The target is a bacterial ferredoxin.

Target sequence: MAYIIAEPCIGVKDTACVKVCPVDCIYDGDGWDQLYIHPDECIDCGACEPECPVEAIFAAENTPDKWKSFIQKNADQFKQ

Starting binder sequence: SLRRRVLRLIRRYSKRRVRAMRRAVLEAARRGDDRPLRFLLDLLNEYRDYLIEILARRARGEDSAAMRELMEEVIEVMREITRIIKEAKRLQ

A model of the two together, with the target as the first chain:
Amino acid sequence: MAYIIAEPCIGVKDTACVKVCPVDCIYDGDGWDQLYIHPDECIDCGACEPECPVEAIFAAENTPDKWKSFIQKNADQFKQ
Amino acid sequence: SLRRRVLRLIRRYSKRRVRAMRRAVLEAARRGDDRPLRFLLDLLNEYRDYLIEILARRARGEDSAAMRELMEEVIEVMREITRIIKEAKRLQ
Repeated sequence: MAYIIAEPCIGVKDTACVKVCPVDCIYDGDGWDQLYIHPDECIDCGACEPECPVEAIFAAENTPDKWKSFIQKNADQFKQ
Repeated sequence: SLRRRVLRLIRRYSKRRVRAMRRAVLEAARRGDDRPLRFLLDLLNEYRDYLIEILARRARGEDSAAMRELMEEVIEVMREITRIIKEAKRLQ
């Protein structure tokens, strides 16, 4: 399972996580409300999680219940 | 030790040495030979396993400047490997 970025990132988009991602799978697109992790590119290393200053990043399986919908939200951002 | 094992891997497959493999990997990909790409995917996995171990130790309090520098060097090599993998996949 990939890592995901949840609600605390909305409107913040700090980017510390981008700097430590070894596969460059964390994206900011035009007009995006938050940063998103591409679930197919993520290698499950966990380097991004401790770097987020607003604690918005979780392994999908450890995502708090109140933010479980962000698992699908991150995946849906990359569907075309 | 973890540091010794990681430095041994970096000595064999440093950022510079990985960058030097780029042309051969891309030329192989253009002719449909995916063996060099598969080697890079395996190398990326080996580096990832060490990165996970480094992160686990840092989470347990082994968070020295030396450990952070080791983590950053591992990440830099992994980024170089990833760049080549992405370029090669676009040729398939």

All structures and effects on binding described here come from computational predictions of the complex, not from measurements.

## Variant 1: K86R

What happens when K86R replaces a lysine with arginine in the binder's helix 4?

The predicted effect is positive. Both residues hydrogen bond to the backbone of target V23, but arginine adds a salt bridge to target E41, which probably explains the gain. Elsewhere, binder R48 gains a hydrogen bond to the backbone of target D44, and binder L51 and R79 settle against target P22 and D24, respectively. Binder T82 loses its hydrogen bond to the P22 backbone. K86R joins the baseline, the best design so far, on which each new variant is built.

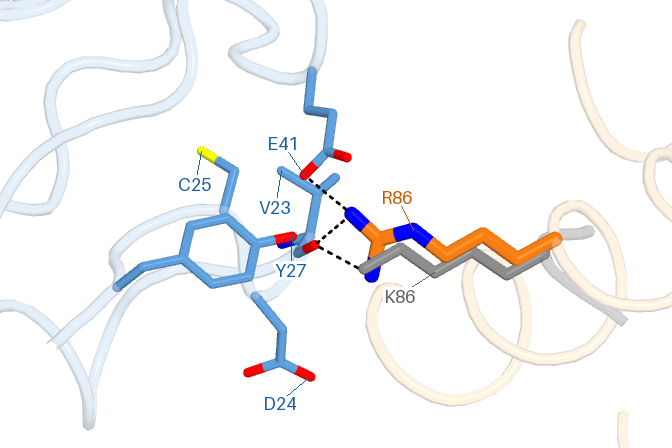
K86R near target V23, D24 and E41, with the old side chain in gray, the new one in orange and target residues in blue. Each close-up shows one of several predicted models, with close polar atoms joined by dashes; the text goes by what most predictions agree on, which may be fewer bonds.

## Variant 2: R68H

How does the binder fare with R68H in helix 4?

This change has a negative predicted effect and is dropped. Arginine forms a salt bridge with target E51, whereas the shorter, mostly neutral histidine makes no lasting contact. Binder R48 also loses its hydrogen bond to target D44.

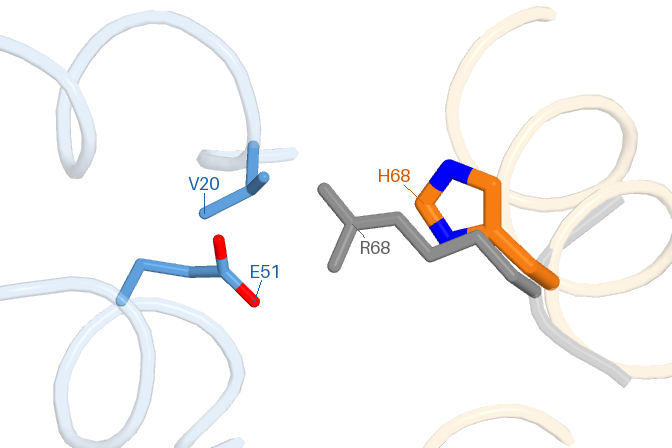
R68H beside target V20 and E51.

## Variant 3: T82L

What does T82L, also in helix 4, do?

Its predicted effect is strongly negative, so T82 stays. Threonine rests against target V23; with leucine, the binder cannot be placed reliably on the target. The larger side chain may not fit here.

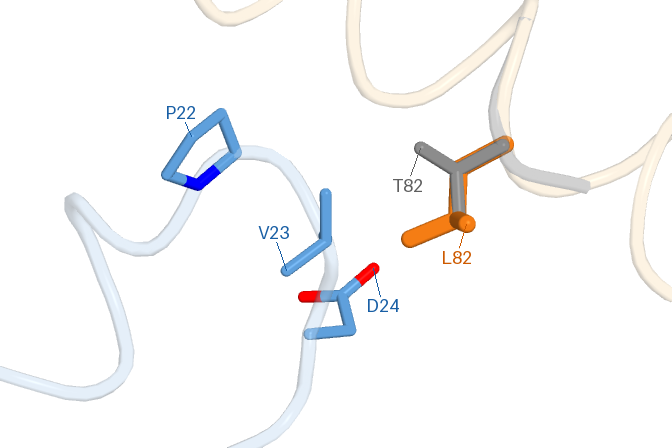
T82L, overlaid on the baseline's pose, with target P22, V23 and D24.

## Variant 4: R79K

Does it matter if R79K exchanges one basic residue for another in helix 4?

Yes: the predicted effect is positive, and R79K joins K86R in the baseline. Arginine hydrogen bonds to the backbones of target V18, K19 and C21, and lysine keeps only the K19 bond among these. It retains the salt bridge to target D24, the packing against P22 and D24, and a main-chain hydrogen bond with P22. Since nothing is added, the contacts do not explain the improvement.

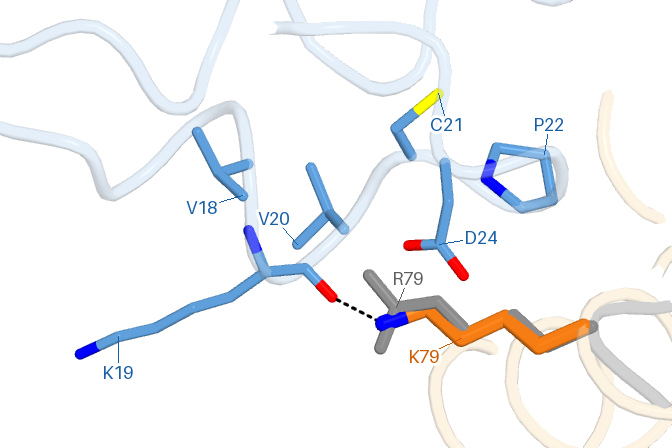
R79K among target V18, K19, C21, P22 and D24.

## Variant 5: L51G

What follows when L51G removes a side chain from the binder's helix 3?

A large negative effect is predicted, and leucine is kept. It lies against target P22 and C45, while glycine holds neither. Binder L55 picks up target G46, but binder R68 loses its salt bridge, and binder K79 loses its main-chain bond to target P22 and its packing against D24. The leucine appears to seat the surrounding interface.

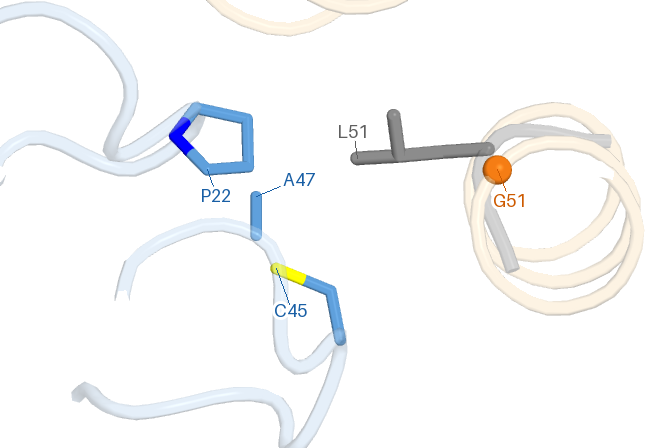
L51G facing target P22, C45 and A47.

## Variant 6: K79Q

How does a neutral amide, introduced by K79Q, compare with lysine?

The effect is predicted to be negative, so K79 remains. Glutamine preserves the contacts with target P22 and hydrogen bonds to the backbone of target C21 instead of K19. It gives up both the packing and the salt bridge with target D24, the likely cost.

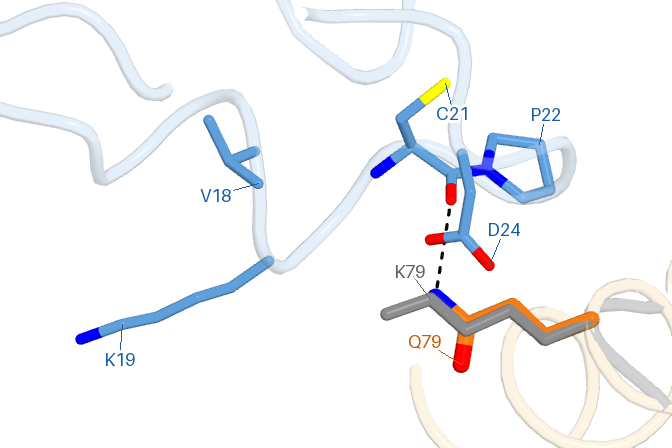
K79Q with target K19, C21, P22 and D24.

## Variant 7: A65P

What comes of placing a proline in helix 4 with A65P?

The predicted effect is about neutral, and the baseline keeps alanine. Neither residue has a persistent contact with the target. Proline often disrupts helices, but this position seems to tolerate it.

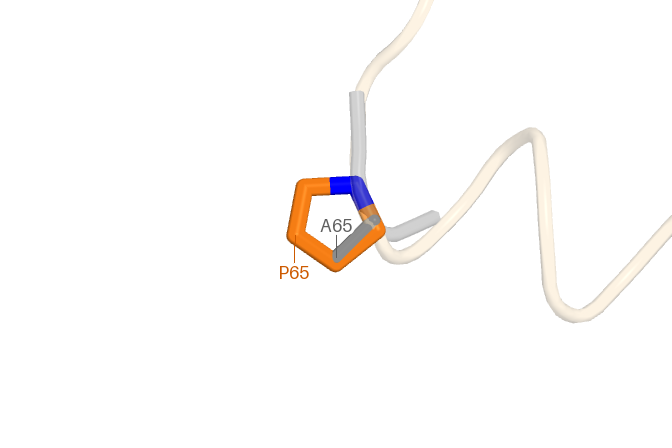
A65P, with no target residue near enough to be drawn.

## Variant 8: M78L

Is leucine interchangeable with methionine when M78L is made in helix 4?

No: the predicted effect is strongly negative, and M78 stays. Both side chains touch target P22, so the contacts alone do not account for the drop. One possibility is that flexible, unbranched methionine fits the proline ring in a way that leucine cannot.

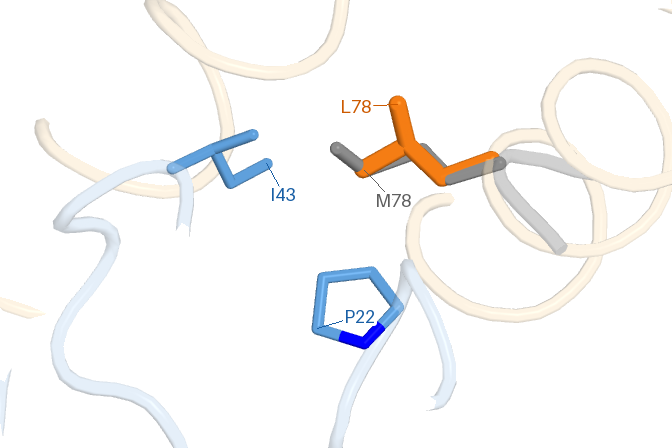
M78L next to target P22 and I43.

## Variant 9: T82I

What if T82I keeps threonine's branched shape but replaces its hydroxyl with an ethyl group?

The change is predicted to have a strongly negative effect and is discarded. Isoleucine still meets target V23, but target P22 loses its packing with binder L51 and its main-chain bond with binder K79. Together with T82L, this suggests that a larger, nonpolar residue here disturbs the fit.

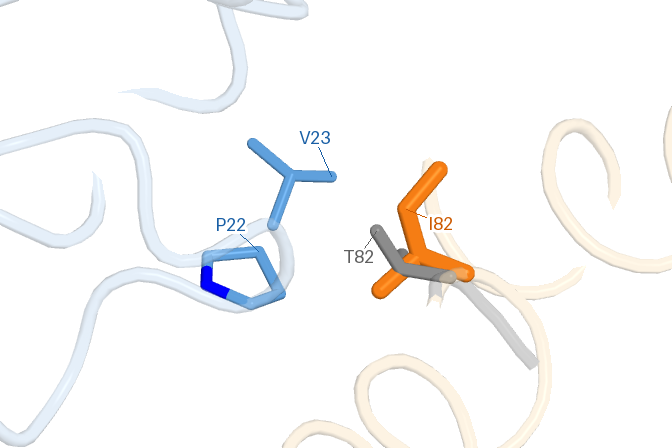
T82I beside target P22 and V23.

## Variant 10: R48Y

How does R48Y, an aromatic substitution in helix 3, turn out?

It comes out negative in the prediction, leaving R48 in place. Like arginine, tyrosine lies against target I43 and hydrogen bonds to its backbone, and it also reaches target C45. The contacts offer no clear cause, though losing a positive charge near an acidic surface may matter.

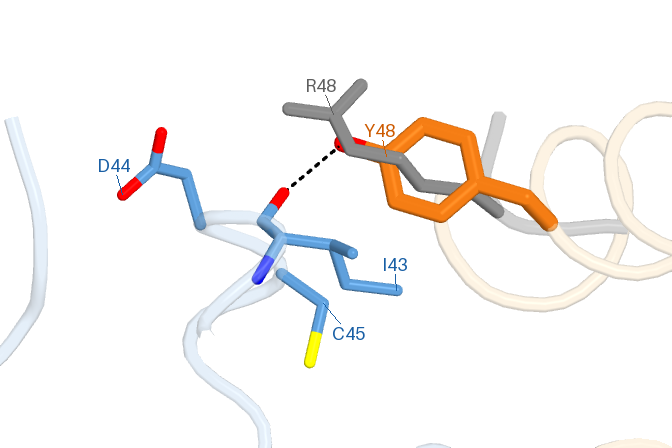
R48Y with target I43, D44 and C45.

## Variant 11: R68S

What does a small polar residue do when introduced by R68S?

Serine has a negative predicted effect and is not adopted. The salt bridge to target E51 disappears with nothing in its place, presumably because serine has neither the charge nor the reach of arginine.

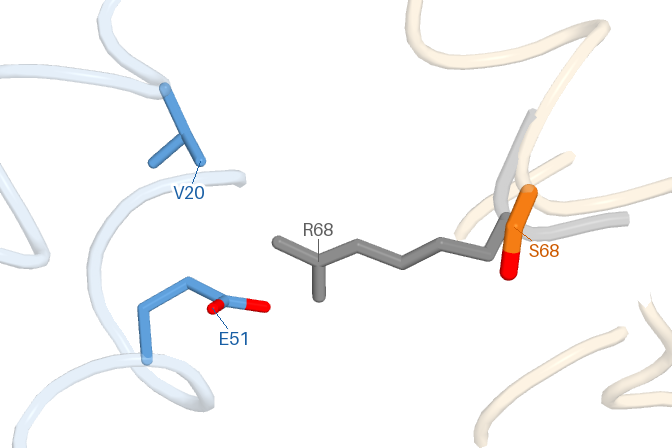
R68S near target V20 and E51.

## Variant 12: R58E

What is the result of reversing a charge in helix 3 with R58E?

The predicted effect is negative and large, so R58 is retained. Arginine only grazes target E51, and glutamate makes no stable contact. So slight a contact hardly explains the loss; repulsion between the new carboxylate and the acidic target is a plausible cause.

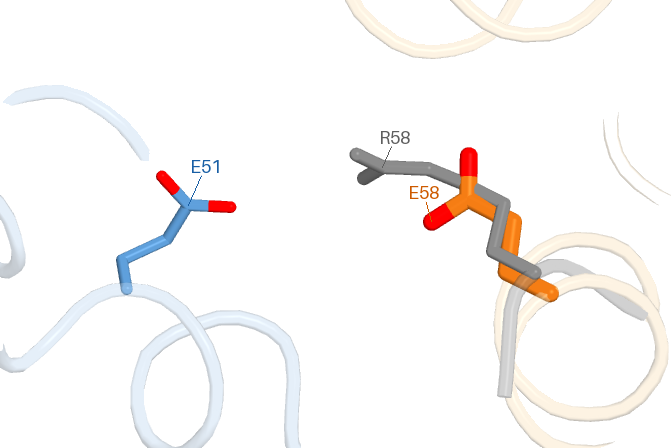
R58E and target E51.

## Variant 13: M78H

How does the design respond to a polar ring introduced by M78H?

A strongly negative effect is predicted, and methionine remains. M78 sits against target P22, whereas the histidine variant yields no dependable model of the complex. As with leucine, the shape may be unsuitable, and histidine's polarity could add to the mismatch.

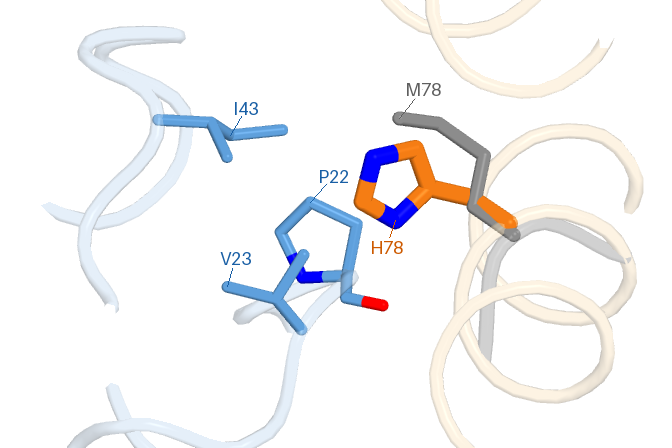
M78H, overlaid on the baseline's pose, with target P22, V23 and I43.

## Variant 14: R68I

What happens when R68I makes this position hydrophobic?

The prediction is for a negative effect, and the baseline is unchanged. Isoleucine cannot form arginine's salt bridge with target E51, and it finds no lasting nonpolar contact to compensate.

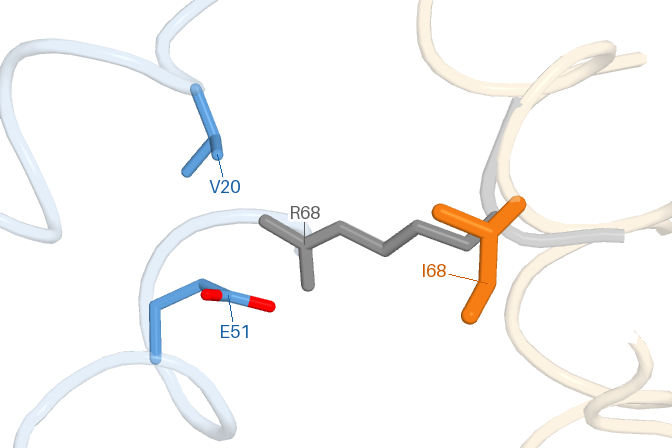
R68I alongside target V20 and E51.

## Variant 15: R86I

How does the same substitution fare farther along helix 4, as R86I?

Here the predicted effect is strongly negative, so R86 stays. Isoleucine loses both the hydrogen bond to the target V23 backbone and the salt bridge to target E41. Although binder L55 gains target G46, binder L51 parts from target P22 and binder K79 from target D24. The arginine seems to steady contacts beyond its own.

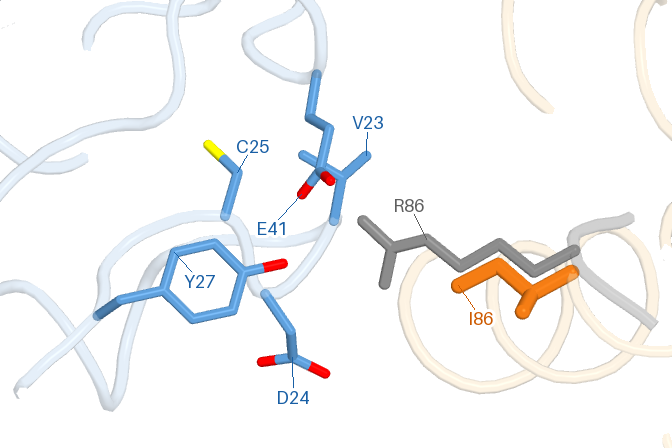
R86I near target V23, D24 and E41.

## Variant 16: L51K

What does a charged side chain do when L51K places it in helix 3?

Its predicted effect is strongly negative, and L51 is kept. Leucine covers target P22 and C45, but with lysine no reliable binding arrangement emerges. Burying a charge against this nonpolar patch is probably costly, and the glycine result suggests that leaving it uncovered is too.

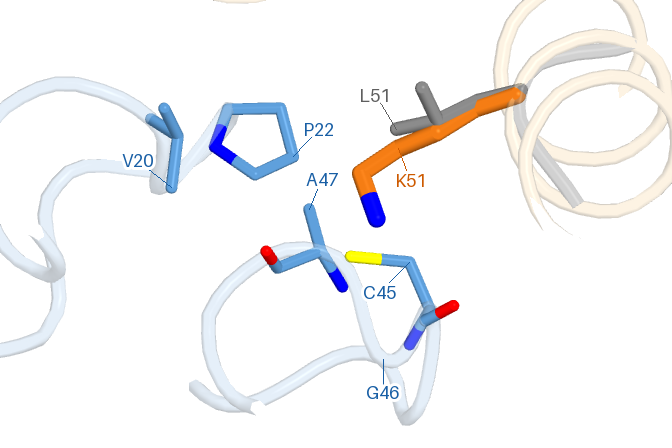
L51K, overlaid on the baseline's pose, with target P22, C45 and A47.

## Variant 17: R68W

How does R68W, with its large aromatic ring, compare with the baseline?

The predicted effect is negative, so arginine stays. Tryptophan does rest against target E51, but it forms no salt bridge. Histidine, serine, isoleucine and tryptophan all lose that pairing and all fall short, which points to charge as the useful feature.

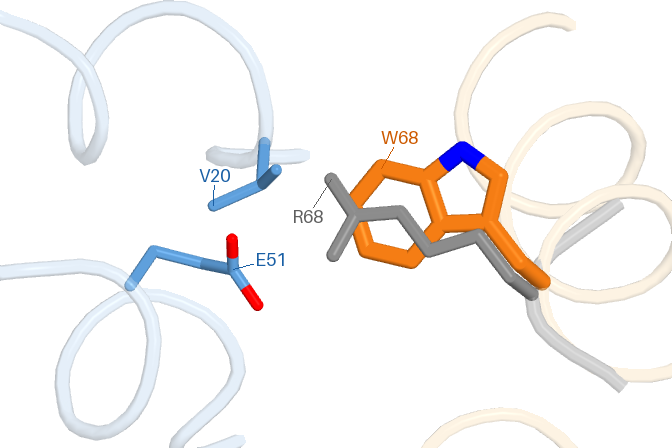
R68W next to target V20 and E51.

## Variant 18: L44R

What follows from L44R, which trades leucine for arginine in helix 3?

A positive effect is predicted, and L44R enters the baseline alongside R79K and K86R. Leucine makes no consistent contact, while the longer arginine reaches target V23 and lies against it. Its charge may also suit the acidic target, although no salt bridge appears.

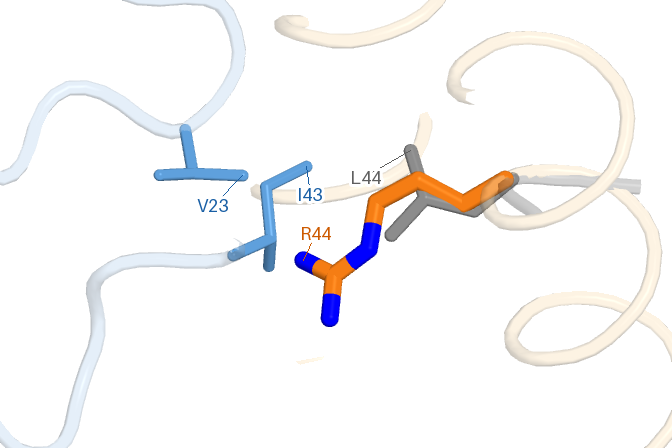
L44R with target V23 and I43.

## Variant 19: K79M

What if K79M keeps a long, flexible side chain but removes its charge?

The predicted effect is strongly negative, and K79 is retained. Lysine hydrogen bonds to the target K19 backbone and pairs with target D24; with methionine, the binder's placement becomes uncertain. Methionine's side chain can do neither job, which may be why it costs more than glutamine, still a hydrogen bond donor.

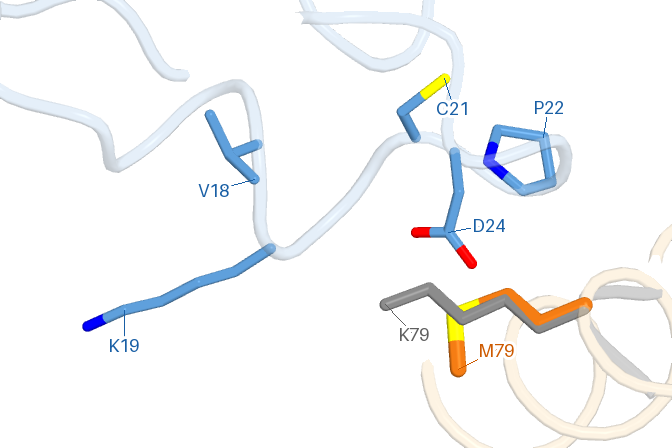
K79M, overlaid on the baseline's pose, with target K19, P22 and D24.

## What the target wants from a binder

The best design carries L44R/R79K/K86R. Its predicted binding is far better than that of the starting design, and its interface is modelled with confidence.

Final binder sequence: SLRRRVLRLIRRYSKRRVRAMRRAVLEAARRGDDRPLRFLLDLRNEYRDYLIEILARRARGEDSAAMRELMEEVIEVMKEITRIIREAKRLQ

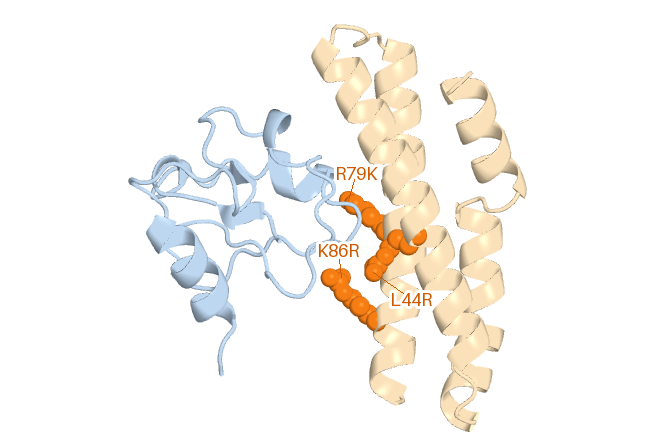
The final complex, with the target in pale blue, the binder in pale orange and the side chains of L44R/R79K/K86R as orange spheres.

The predictions favor a closely fitted, largely nonpolar centre. Binder L51 covers target P22 and C45, M78 meets P22, and the small T82 lies against V23 while hydrogen bonding to the P22 backbone. Binder I52, L55 and I75 add hydrophobic contacts, though no variant tests them.

Around this centre, the predictions favor long, positively charged side chains. Binder R68, K79 and R86 pair with target E51, D24 and E41, respectively, and R48, K79 and R86 hydrogen bond to the target's backbone. Lysine is preferred at 79 and arginine at 86, while an arginine at 44 extends the interface at target V23.

The predictions disfavor removing or charging the binder's side chain at 51, replacing methionine at 78 with a branched or ring-shaped residue, and putting larger hydrophobic residues at 82. They also argue against giving up the positive charges at 48, 68, 79 and 86, or reversing the one at 58.